Binder design against a Paracoccaceae regulator of ribonuclease activity B domain

A tryptophan on one of the target's strands is the landmark of this site, with a helix bearing phenylalanine and leucine nearby and many glutamates around them. The target is a regulator of ribonuclease activity B domain-containing protein from Paracoccaceae, and the binder is a 91-residue minibinder. All structures here are modeled, so every effect on binding is a prediction, not a measurement.

Target sequence: MELEELKAETAKFFAQLEAEGGLPAQAVAVFRFLPEGPDADWDAFSEAAEAGGFEVSWYEAEGDEPECLEVETPPGVPSAAWIWSWEEPLILLGALHGFAAEGWGIEGV

Starting binder: SPPENTFRIFVDVDVDEDGNAEIEVDVNVYEDGEVTRQRYVRYVDDVDDDEVRVVFVIDVNVDGEEIRLRVRVRVNSKGDYRVIIFYSPRR

At the outset, binder Y87 on strand 6 pairs its backbone with that tryptophan, W104, and rests its ring against target F13 and L17. Binder strands 4 and 5 present arginines to the target's acidic surface. Each design makes its swaps in the working design, the best up to that point, and is compared with it.

The first design combines F7->L on strand 1 with F86->Y on strand 6, and comes out behind in the prediction. Binder F7 lies against target Q16 and hydrogen bonds to it through the backbone. Leucine only grazes Q16, and the neighboring binder T6 loses its own hydrogen bond there. Y86 keeps the phenylalanine's contacts with target V30, R32 and W104 and adds a hydrogen bond to E70. The loosened hold on Q16 is the likelier cost, though neither swap is tested alone.

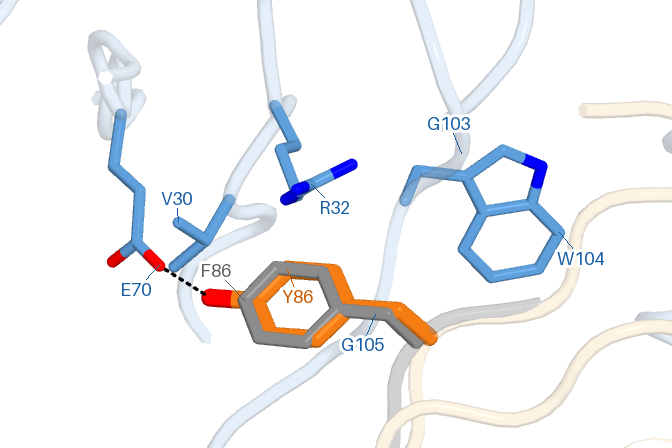
F86->Y near target V30, R32, E70 and W104, with the old side chain gray, the new one orange and target residues blue. Only one of the repeated predictions is pictured each time, with dashes for its possible hydrogen bonds; the text follows the consensus of the predictions, so the two can differ.

With R74->H on strand 5 and F86->L, predicted affinity is higher. Histidine gives up the arginine's hydrogen bond to target Y59, while binder R72 now leans on that ring. L86 touches target V30, R32 and W104 just as phenylalanine does, so this patch seems not to need an aromatic. The contacts do not clearly explain the gain. Both swaps enter the working design.

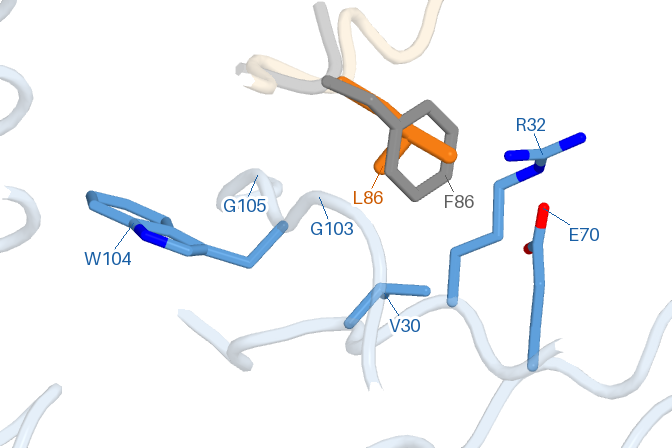
F86->L beside target V30, R32 and W104.

P2->L and T6->M in the N-terminal loop, with I9->V on strand 1, leave the prediction about level. Methionine trades the threonine's hydrogen bond to target Q16 for nonpolar contact with A19, perhaps an even exchange. Binder position 2 stays off the target, and position 9 only brushes target E20 either way. The swaps are not kept.

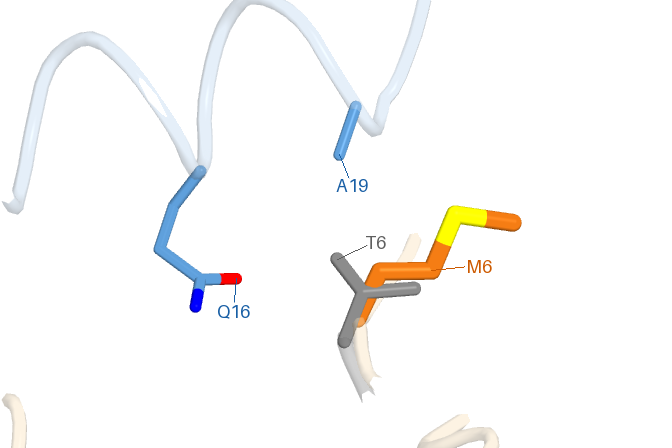
T6->M near target Q16 and A19.

D26->I on strand 2, I84->V on strand 6 and P89->L in the loop beyond it also make no real difference to predicted affinity. Binder position 26 is away from the interface. The shorter V84 touches target E107 instead of V30, and binder R82 gains a salt bridge to E107. Leucine covers the same target residues as proline, E9 and F13. The working design stands.

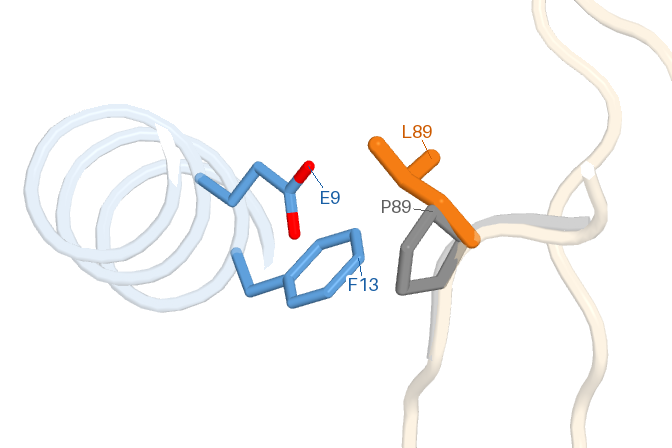
P89->L against target E9 and F13.

Pairing P2->L with I84->V gives a predicted tie. Binder L2 makes no lasting contact, and V84, one carbon shorter than isoleucine, only skims target V30 and E107. Binder R72 picks up a hydrogen bond to target Y59. Snug contact between position 84 and V30 appears dispensable, and neither swap is retained.

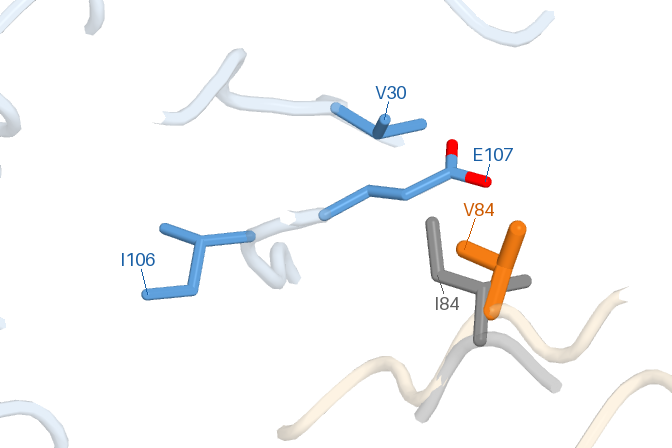
I84->V near target V30, I106 and E107.

For R72->T on strand 5 and K78->D in a loop clear of the target, predicted affinity is essentially unchanged. Threonine is too short to keep the arginine's contact with target Y59 or its salt bridge to E70. Binder R53, however, switches its salt bridge from target E62 to E70, which may cover the loss. Nothing is carried forward.

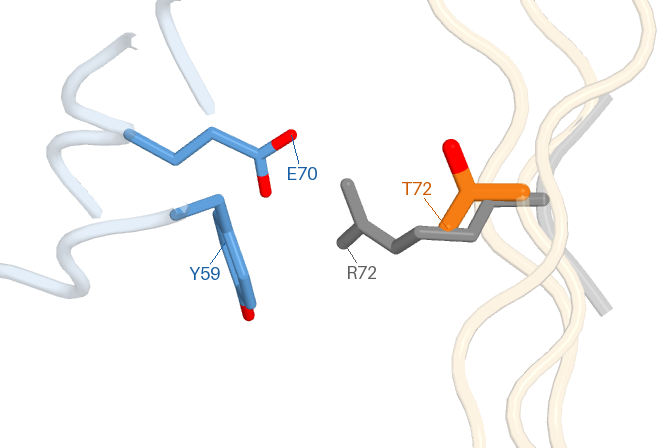
R72->T near target Y59 and E70.

A design with R53->Y on strand 4 and L86->K and Y87->G on strand 6 falls far behind in the prediction. Glycine keeps the backbone bond to target W104, but the ring that covers target F13 and L17 and hydrogen bonds to E20 is gone. Glycine also tends to destabilize strands. K86 reaches target E70 for a salt bridge, yet brings a charge close to V30 and the positive R32. Y53 still touches target Y59 but loses the salt bridge to E62. Uncovering the hydrophobic helix face is a plausible main cause, although the three swaps cannot be separated.

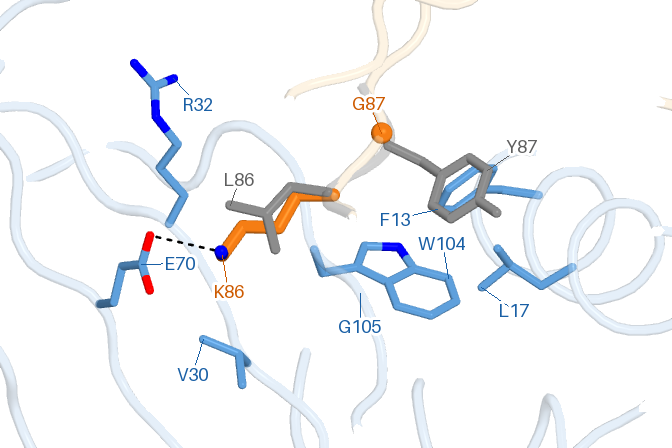
L86->K and Y87->G amid target F13, L17, V30, R32, E70 and W104.

Predicted affinity is lower with F7->Y, R53->L and, on strand 5, R70->V. Tyrosine preserves the phenylalanine's hold on target Q16. L53 stays against target Y59 without the salt bridge to E62, and V70 loses the salt bridge to target E65 and hardly reaches R32. Removing binder R70 relieves a like-charge approach to R32, but on so acidic a surface the lost ion pairs probably matter more.

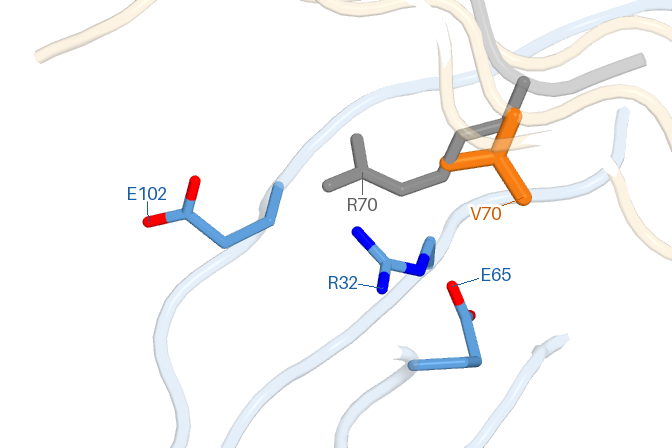
R70->V near target R32, E65 and E102.

V57->K on strand 4, together with R91->V at the C-terminus, comes out behind in the prediction. Where valine rests against target E65, lysine forms salt bridges with D64 and E65. Meanwhile binder R70, R72 and L86 lose close contact with target E65, Y59 and R32, respectively. Position 91 has no steady partner before or after. New ion pairs on an exposed loop may be worth less than the packing that is lost.

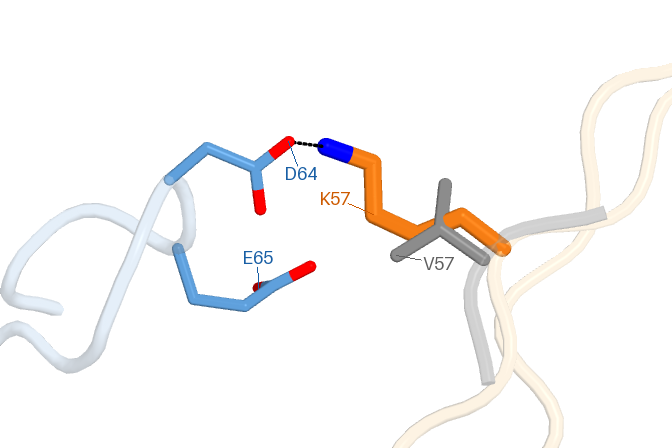
V57->K beside target D64 and E65.

N28->D and V29->I on strand 2, with S77->G in a loop, hardly move predicted affinity. None of these binder positions engages the target, and a new hydrogen bond from binder S88 to target E102 brings no evident benefit. The working design stays as it is.

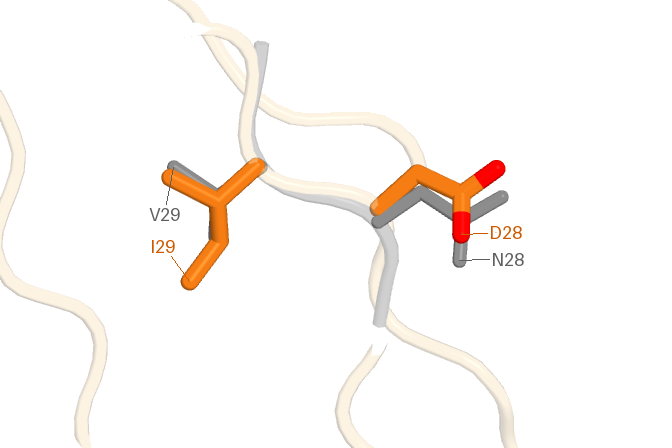
N28->D and V29->I, with no target residue close enough to draw.

The combination of I9->V, F56->I on strand 4 and P89->L comes out ahead in the prediction. Binder V9 and I56 make no steady target contact, and L89 takes over the proline's place against target E9 and F13. Elsewhere on strand 6, binder R82 forms a salt bridge with target E107, and I84 settles against I106 and E107. Since I9->V and P89->L each appeared in level designs, F56->I or the combination may be adjusting how the sheet sits, but that is an inference. All three join the working design.

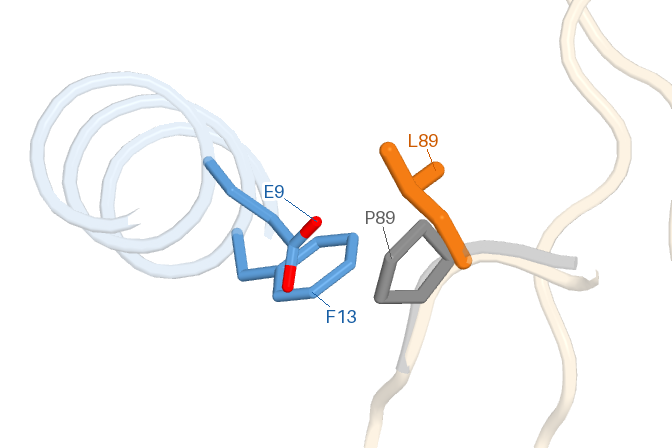
P89->L alongside target E9 and F13.

R82->W on strand 6 and L89->V lower the predicted affinity. Tryptophan lies against target E107 but cannot replace the arginine's salt bridge, and binder I84 loses its contact with E107 too. Valine still meets target E9 and F13. The missing charge pair is the more visible loss, though the shorter side chain at 89 may contribute.

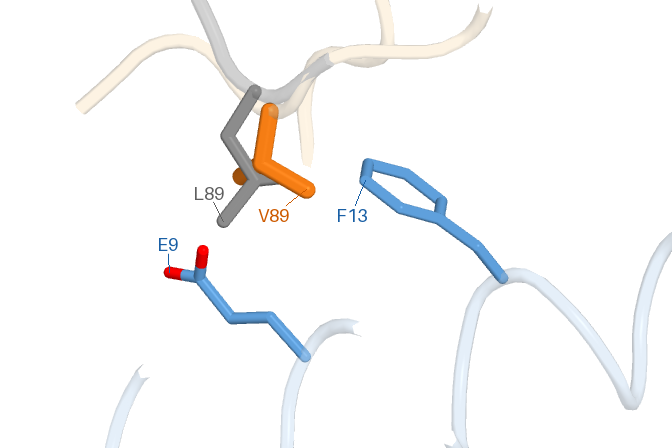
L89->V next to target E9 and F13.

After F7->T and, on strand 6, S88->M, predicted affinity is far lower. Threonine loses both the ring's contact with target Q16 and the backbone hydrogen bond, and binder T6 lets go of Q16 as well. Binder I84 also slips off target V30 and I106. Methionine, like serine, only skirts target F13, E102 and G103, and now R32. The pattern echoes F7->L and suggests that an aromatic at 7 holds this edge in place, though a cost from M88 cannot be excluded.

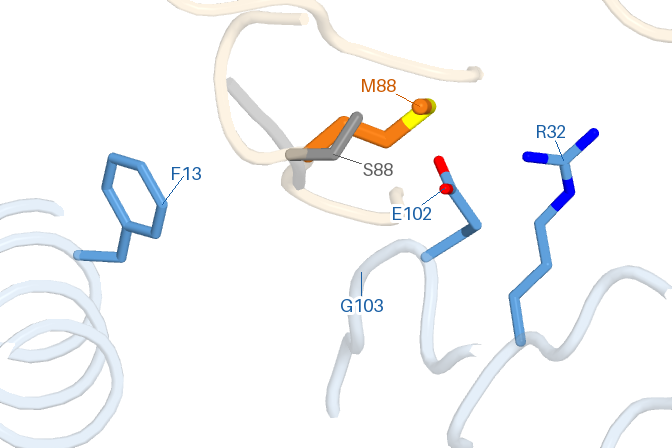
S88->M near target F13, R32, E102 and G103.

R70->S with Y87->F ends up behind in the prediction. Phenylalanine keeps the tyrosine's contacts with target F13 and L17 and the backbone bond to W104. Serine hydrogen bonds to target E65, but gives up the salt bridge and the long side chain's contact with R32. As with R70->V, the arginine looks like the missed feature, although the tyrosine hydroxyl is removed here too.

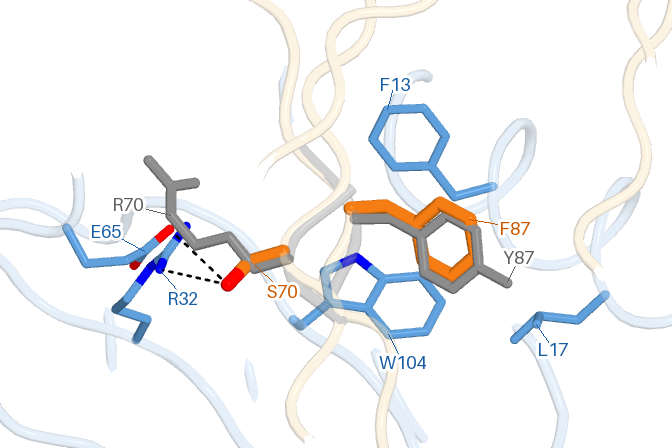
Y87->F and R70->S with target F13, L17, R32, E65 and W104.

The design carrying T6->M and R72->Y has higher predicted affinity. Methionine lies along target Q16 in place of the threonine's hydrogen bond. Tyrosine replaces the salt bridge to target E70 with a hydrogen bond and close packing, while binder R53 moves from target E62 to pair with E70. R53 makes that same move in the level R72->T design, so the ring's own contact may be what adds value. T6->M also appeared in a level design, which points toward Y72 without isolating it. Both swaps are kept.

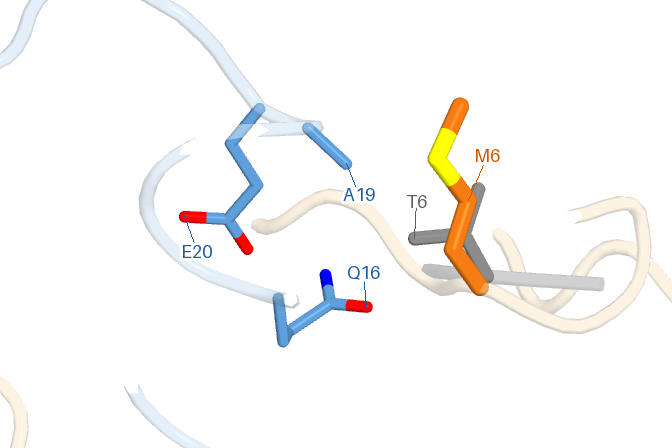
T6->M beside target Q16, A19 and E20.

P2->L with N28->D is neither ahead nor behind in the prediction. Binder L2 now reaches target A19, but a small contact from a probably mobile terminus seems to add little. D28 stays off the target, and neither swap is adopted.

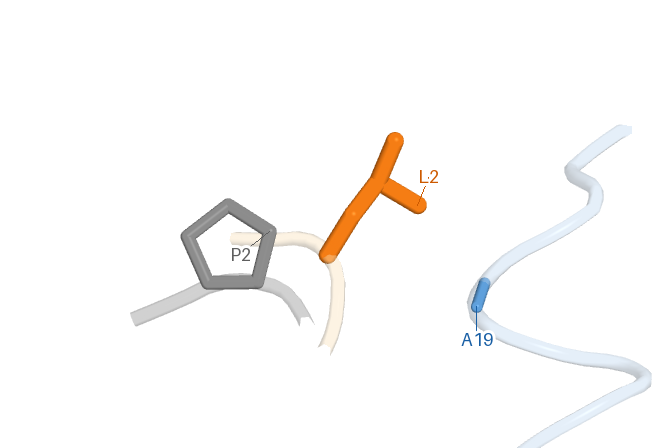
P2->L next to target A19.

V60->I on strand 4, E66->R on strand 5 and V83->I on strand 6 leave predicted affinity about where it is. None of these binder residues has a lasting target contact before or after, so even the charge reversal at 66 has no evident partner. The working design is unchanged.

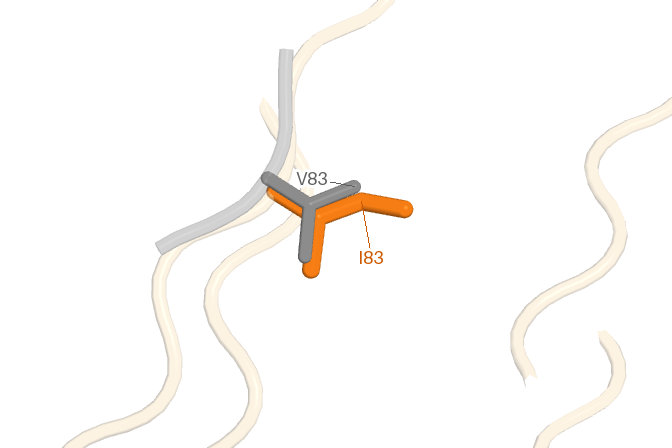
V83->I, with no target residue near enough to draw.

The best design overall carries T6->M, I9->V, F56->I, R72->Y, R74->H, F86->L and P89->L. It comes out far ahead of the start in the prediction, and its interface is modeled with confidence.

Final binder: SPPENMFRVFVDVDVDEDGNAEIEVDVNVYEDGEVTRQRYVRYVDDVDDDEVRVVIVIDVNVDGEEIRLRVYVHVNSKGDYRVIILYSLRR

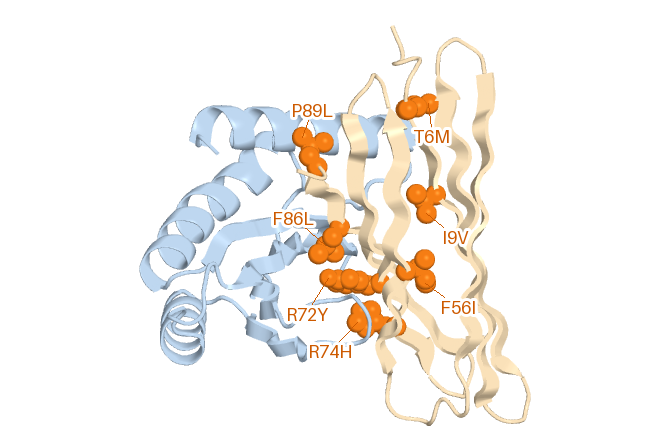
The whole final complex, with the target pale blue, the binder pale orange and the side chains that differ from the start as orange spheres.

The predictions favor a binder that pairs its backbone with target W104 and covers F13 and L17 with an aromatic at position 87. Leucines suit the flanking positions, 86 against target R32 and W104 and 89 against E9 and F13. Target Q16 is best held by an aromatic at binder position 7, with methionine accepted at 6. Around this core, the models favor binder arginines at 53, 70 and 82, facing target E70, E65 and E107, and a tyrosine at 72 against E70. They argue against shrinking 7 or 87, replacing those arginines with neutral residues, or adding lysine at 57 or 86 just to gain a salt bridge. Because every swap travels with others, these preferences are inferred from combinations.